# Nanobody swaps against a DUF4783 domain-containing protein

The target is a DUF4783 domain-containing protein from Bacteroidota.

Target sequence: MVMAFMSQPTQAQDLTAKIAAAIRTANAKELGNHFNQTLDLRTPDSEGTYSKVQAEMIVKSFFSKYPPASYTQNHQGKSNDGSQYAIGVYKSGKHSFRTYYLVKNIGGKPVIHQLKFESED

Starting nanobody (both chains are numbered sequentially): QVQLVESGGGVVQAGGSLRLSCAASGSIRRILTAAWYRQAPGNVRRLVAAILVFIGLTNYEDSVRGRFTISRDNAENTVSLQMNSLKPEDTAIYYCNVSKNPEPGSEKGSSWGQGTQVTVSS

The two are predicted to dock like this:
Amino acid sequence: MVMAFMSQPTQAQDLTAKIAAAIRTANAKELGNHFNQTLDLRTPDSEGTYSKVQAEMIVKSFFSKYPPASYTQNHQGKSNDGSQYAIGVYKSGKHSFRTYYLVKNIGGKPVIHQLKFESED
Amino acid sequence: QVQLVESGGGVVQAGGSLRLSCAASGSIRRILTAAWYRQAPGNVRRLVAAILVFIGLTNYEDSVRGRFTISRDNAENTVSLQMNSLKPEDTAIYYCNVSKNPEPGSEKGSSWGQGTQVTVSS
Repeated sequence: MVMAFMSQPTQAQDLTAKIAAAIRTANAKELGNHFNQTLDLRTPDSEGTYSKVQAEMIVKSFFSKYPPASYTQNHQGKSNDGSQYAIGVYKSGKHSFRTYYLVKNIGGKPVIHQLKFESED
Repeated sequence: QVQLVESGGGVVQAGGSLRLSCAASGSIRRILTAAWYRQAPGNVRRLVAAILVFIGLTNYEDSVRGRFTISRDNAENTVSLQMNSLKPEDTAIYYCNVSKNPEPGSEKGSSWGQGTQVTVSS
């Protein structure tokens, strides 16, 4: 029997740690360095498939409007195809966002294919 | 506490299709994973398909890959299983499961439906 979604140990993969750090420090440029050429992105003000450059600007705007007070990754793991996921909570003042991202390997390079900040308010 | 209502089961000839639906209500904000399991007579309950609800990442048991599709509708809080090219060996009671963990079917953090019968005649 194949398990649906295997949890990874809490020891961070390089990219998972870099993503968490970039989010905690509102570093949209560093986060954007890891974007695929297009990615699915959701923020309170934007939702769609965007180029890497567009997505970086949208995330920068999100960080400016909602500066991170904290970011915690609650779950992370791997799917059968080797894709990596993380689910966390991003807090900014009174606002709380459930944060999801999906990383895929493209030509041996891990890149972010999905990034979503969904309001919990 | 989460309540699950399954529908869509029935009797169908081999090669046919059915669509199962599972509507969730109650304390559903923390659900991370939805899944369908099945249990044939005399066998243990086994995973058929699972989906990470917000990411949309799916996984399938090998014997149904390419024939079954799990999907979700967050607006209606439902999870569906489209079953195509049905075979007699797909005959089973199908159970909906939702979990607060990425792993479906866990004893803690899971909720189960009561099951719906699928019967595939040759």

All structures and outcomes here come from computed models of the complex, and none is measured.

## R29S

With R29S in CDR1, the binder is expected to bind about as tightly as its parent, the starting design. Serine loses arginine's hydrogen bond to the backbone of target E120 but keeps the bond from its own backbone to target R98. The long side chain seems dispensable here, and the parent stays.

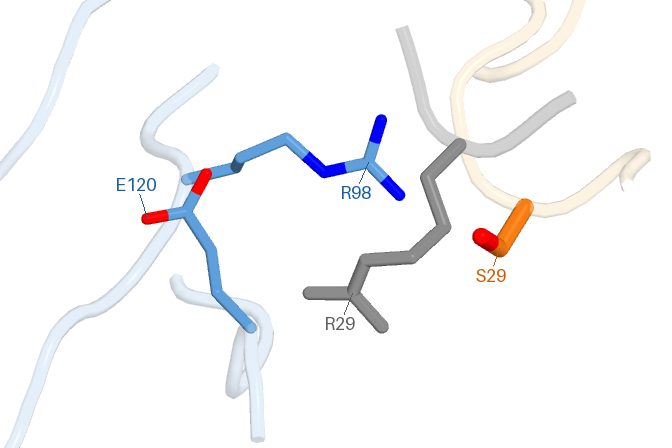
R29S near target R98 and E120, with the old side chain in gray, the new one in orange and target residues in blue. Dashes in these pictures mark polar contacts in a single prediction; a bond that most other predictions lack is treated as absent in the text.

## I51L

The takeaway for I51L in CDR2 is that predicted binding deteriorates. Both side chains only graze target F5, so the contacts don't explain the loss. The swap is dropped.

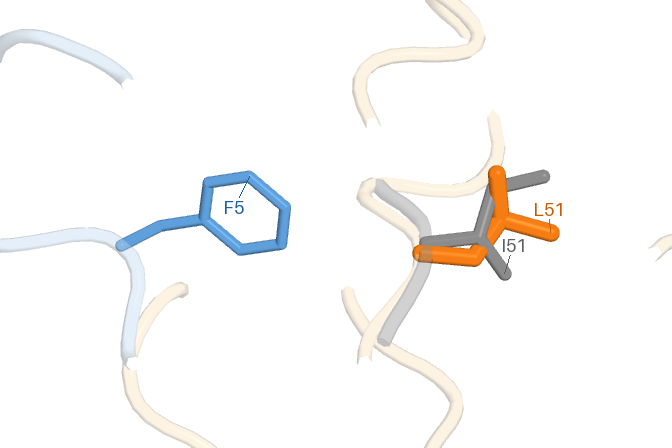
I51L beside target F5.

## P102L + P104V

With P102L + P104V in CDR3, predicted binding weakens sharply. In the parent, P102 rests on target H75 and Y85, and P104 brushes target A4. The variant has no reliable docking position. Removing both prolines may loosen the loop, but neither swap can be blamed alone, and neither is kept.

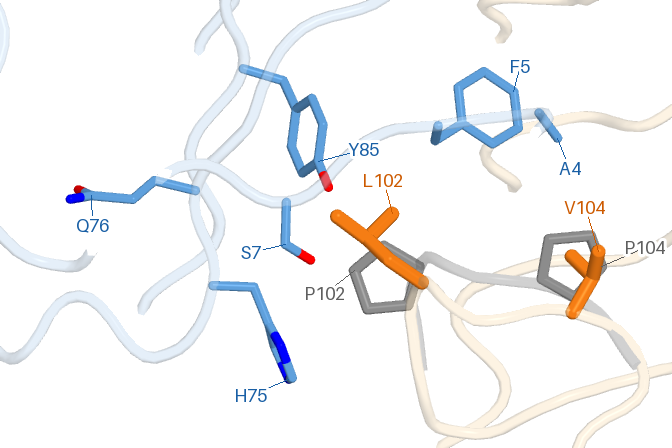
P102L + P104V overlaid on the parent's pose, with target A4, F5, H75 and Y85.

## L52T

Against the parent, L52T in CDR2 is predicted to be far worse. Leucine lies against target F5 and Y85, while the threonine variant cannot be placed with confidence. A shorter, more polar side chain probably covers those rings poorly, so L52 stays.

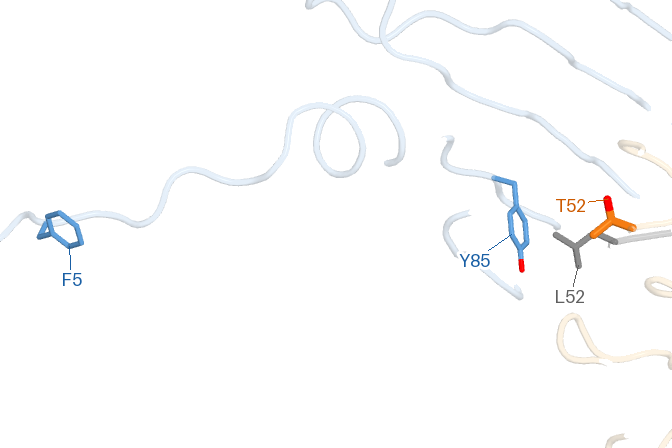
L52T with target F5 and Y85.

## I55L + N59S

With I55L + N59S in CDR2, the binder is expected to bind about as tightly. Leucine keeps isoleucine's packing on target Y85 and Y100 and its backbone hydrogen bond to target Q114, while trading contact with target L102 for Y101 and Q114. Serine still hydrogen-bonds to target N80 but gives up asparagine's packing there and on target A4. Binder R29 also loses its bond to target E120. The pair is tolerated but not carried forward.

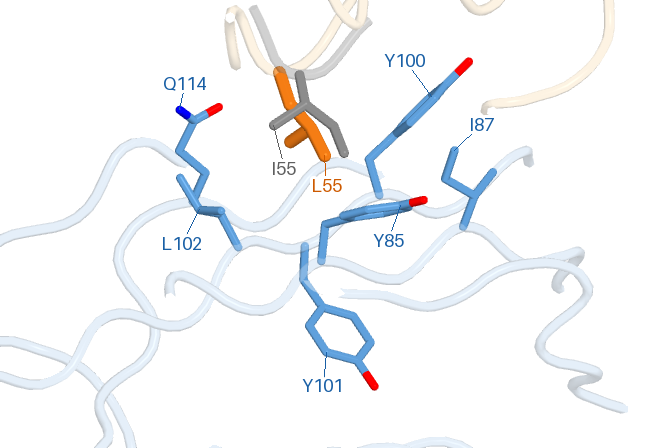
I55L with target Y85, Y100, Y101, L102 and Q114.

## L32I + F54I

For L32I + F54I, the takeaway is that predicted binding improves. In CDR1, residue 32 keeps its contact with target I87 and leaves H75. In CDR2, F54 packs only on target Y100, whereas I54 adds packing on E118 and a backbone hydrogen bond to K116.

Elsewhere, binder I55 gains packing on target Q114, N59 reaches target S79, and R65 hydrogen-bonds to target N80. A compact residue at 54 may let the loop sit closer to the target's strands, though the credit belongs to the pair. This design becomes the parent.

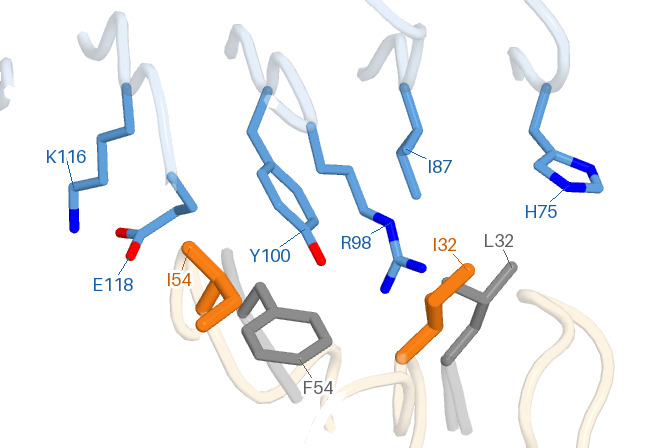
L32I + F54I with target H75, I87, Y100, K116 and E118.

## P102Y

With P102Y, modelled binding weakens greatly. Tyrosine keeps proline's contact with target H75 but exchanges Y85 for I87, and the binder shifts. Its T33, A50 and L52 gain packing on target F5, while I32, I55 and N59 lose their packing on target I87, Q114 and S79, respectively. The ring may be too bulky for the parent's pose, and the swap is dropped.

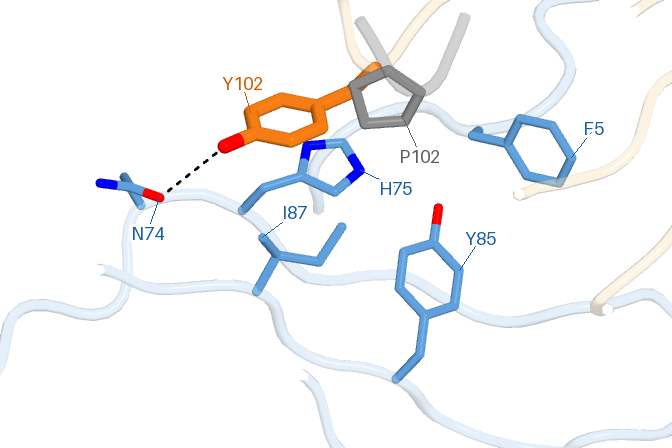
P102Y with target F5, H75, Y85 and I87.

## L57S + N101E

Relative to the parent, L57S + N101E is predicted to be much worse. L57 in CDR2 covers target S79, Y85 and L102, while N101 in CDR3 only skims target H75. The variant finds no dependable pose. Lost hydrophobic packing is a plausible cause, but the new charge could also matter. Neither swap is kept.

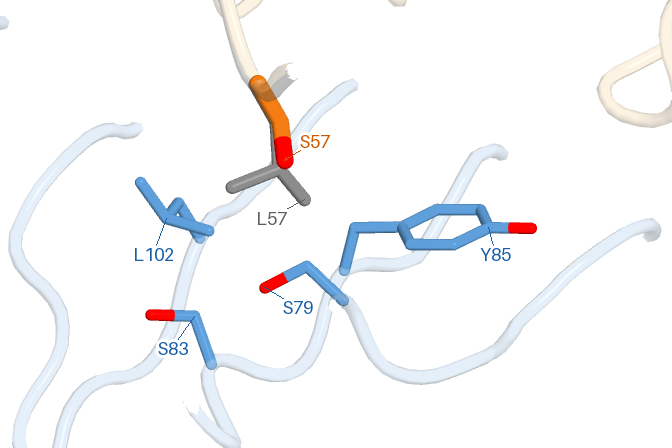
L57S overlaid on the parent's pose, with target S79, Y85 and L102.

## I32F

With I32F, the binder is expected to bind far less tightly. Phenylalanine retains the packing on target I87 and adds R98, so the contacts alone don't account for the drop. A rigid ring may fit less well than leucine or isoleucine, and I32 stays.

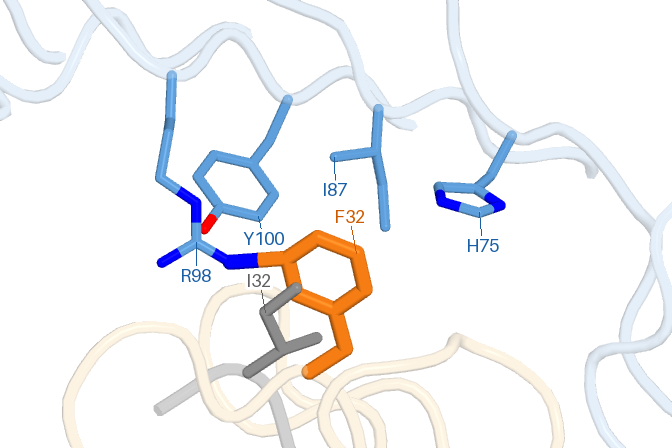
I32F with target H75, I87, R98 and Y100.

## I54T

The upshot of I54T is that predicted binding deteriorates. Threonine preserves the packing on target Y100 and E118 and the backbone bond to K116. It even adds packing on K116 and a hydrogen bond to E118. These gains may not repay the loss of nonpolar surface and the cost of stripping water from a hydroxyl. I54 stays.

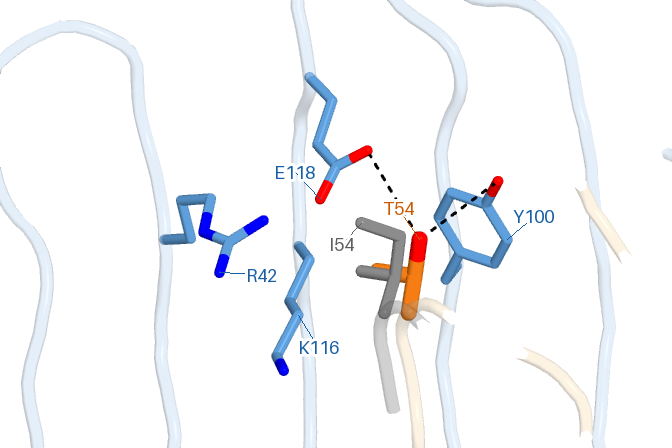
I54T with target R42, Y100, K116 and E118.

## I55N

With I55N, predicted binding falls steeply. Isoleucine nestles among target Y85, Y100, L102 and Q114, with a backbone bond to Q114, but the asparagine variant has no trustworthy placement. Since leucine is tolerated alongside N59S, the likely problem is a polar amide in a largely hydrophobic site. The parent stays.

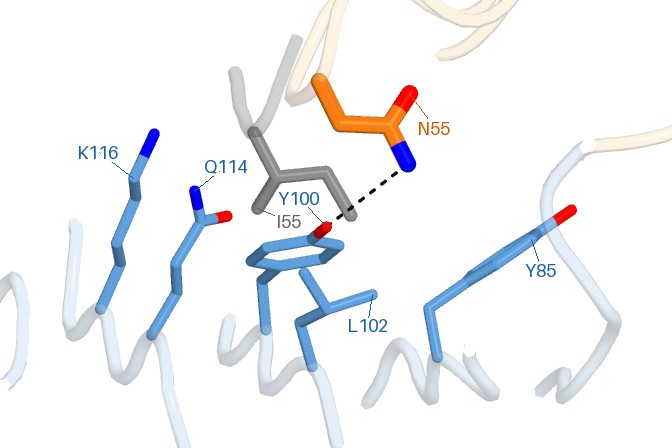
I55N with target Y85, Y100, L102 and Q114.

## L52S

L52S is predicted to be far worse than the parent. Leucine here leans on target Y85, and with serine the model cannot settle on a pose. As with threonine, a small polar residue seems unable to replace that packing, and L52 is retained.

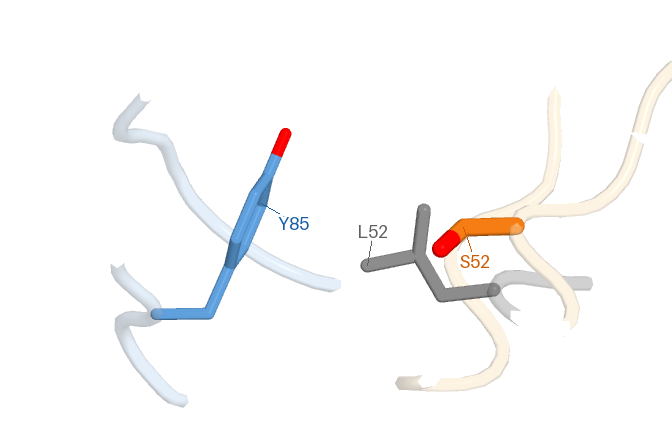
L52S beside target Y85.

## L57V

With L57V, the binder is expected to bind more tightly. Valine keeps leucine's contacts with target S79 and Y85 and lets go of target L102. Binder L52 and P102 now pack on target I87, while I32 leaves it. N59 also loses target S79, and P102 loses target Y85. A shorter residue that remains hydrophobic may let its neighbors settle better. This design becomes the parent.

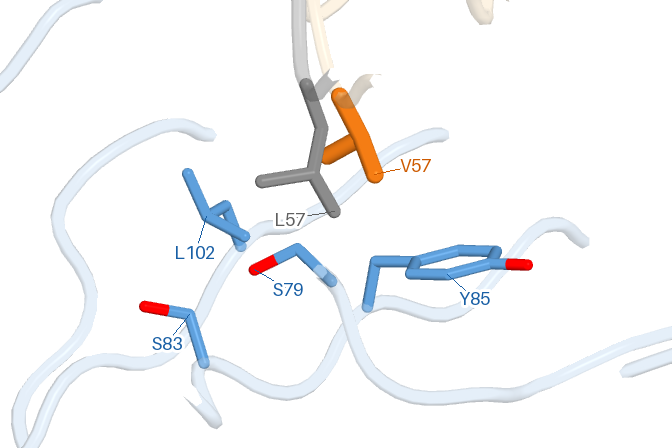
L57V with target S79, S83, Y85 and L102.

## R29G

For R29G, the takeaway is a decline in predicted binding. In this parent, R29 forms a salt bridge with target D121, whereas glycine makes no lasting contact. The lost charge pair may matter, but serine is tolerated in the starting design, so glycine's flexibility could also be responsible. R29 stays.

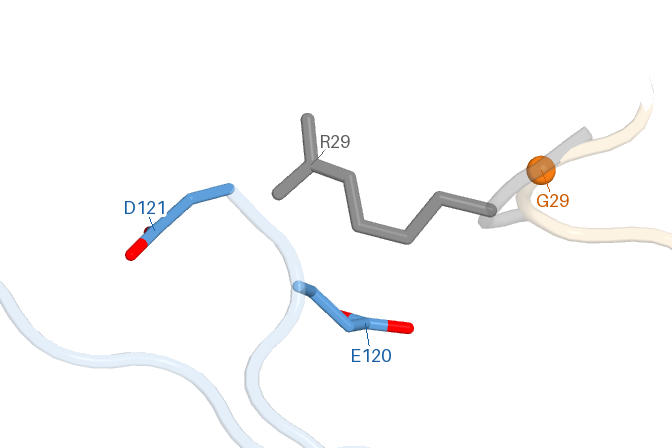
R29G with target E120 and D121.

## I54L + V57I

With I54L + V57I, modelled binding weakens substantially. L54 keeps target Y100 and the backbone bond to K116 but loses isoleucine's packing on K116 and E118. I57 adds target L102 to valine's contacts with S79 and Y85, and binder I55 loses its packing on target Q114. Side-chain shape appears to matter beyond hydrophobicity, though the swaps cannot be separated. Both are dropped.

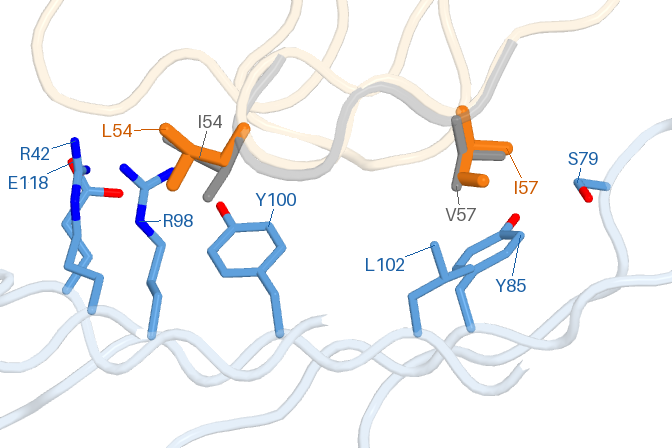
I54L + V57I with target S79, Y85, Y100, L102 and E118.

## L52Y + I54F

Compared with the parent, L52Y + I54F is predicted to be far worse. Y52 keeps leucine's contacts with target Y85 and I87, adding packing and a hydrogen bond with H75. F54 retains target Y100, E118 and the backbone bond to K116, but no longer packs on K116. Binder I55 again loses its packing on target Q114. Together the rings may crowd CDR2, and neither is kept.

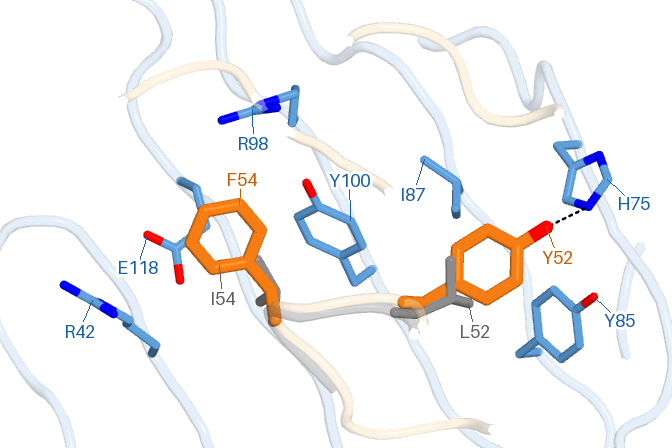
L52Y + I54F with target H75, Y85, I87, Y100 and E118.

## P102V

With P102V, the binder is expected to bind more tightly. Valine keeps proline's packing on target H75 and trades I87 for F5. Given the outcomes for tyrosine and, alongside P104V, leucine, this spot seems to suit a compact hydrophobic residue. The swap is kept.

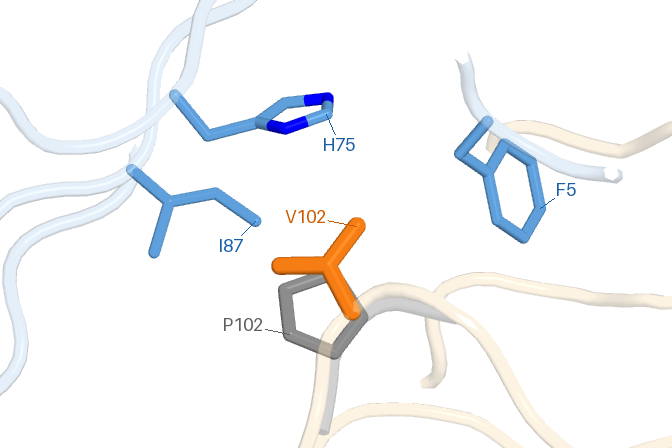
P102V with target F5, H75 and I87.

## The resulting design

The best design carries L32I + F54I + L57V + P102V. Its interface is modelled with confidence, and it is predicted to bind far better than the start.

Final sequence: QVQLVESGGGVVQAGGSLRLSCAASGSIRRIITAAWYRQAPGNVRRLVAAILVIIGVTNYEDSVRGRFTISRDNAENTVSLQMNSLKPEDTAIYYCNVSKNVEPGSEKGSSWGQGTQVTVSS

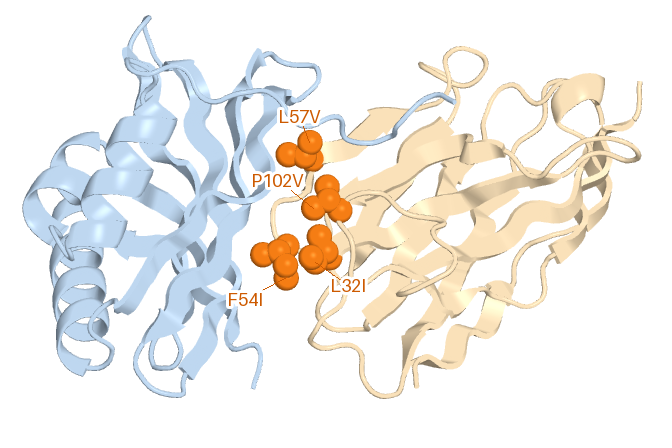
The final complex, with the target in pale blue, the binder in pale orange and side chains that differ from the start as orange spheres.

## What this target wants

The predictions favor aliphatic CDR2 side chains on the target's strands. Binder L52 covers target F5, Y85 and I87, and V57 covers S79 and Y85. Binder I54 and I55 share target Y100 and make backbone hydrogen bonds to K116 and Q114. The preferred residues are leucine at 52, isoleucine at 54, isoleucine or possibly leucine at 55, and valine at 57.

Around this core, the models favor a compact valine at binder 102, against target F5 and H75, and an aliphatic residue at 32. Binder T33, A50 and E103 also help hold the target's N-terminal loop, while R29 and R30 bond to the backbone of target S119 and E120.

The predictions argue against polar residues at binder 52, 54 and 55, aromatic rings at 32 and 102, leucine at 51 and glycine at 29. Extra contacts alone do not ensure better predicted binding, and a close hydrophobic fit appears to matter more.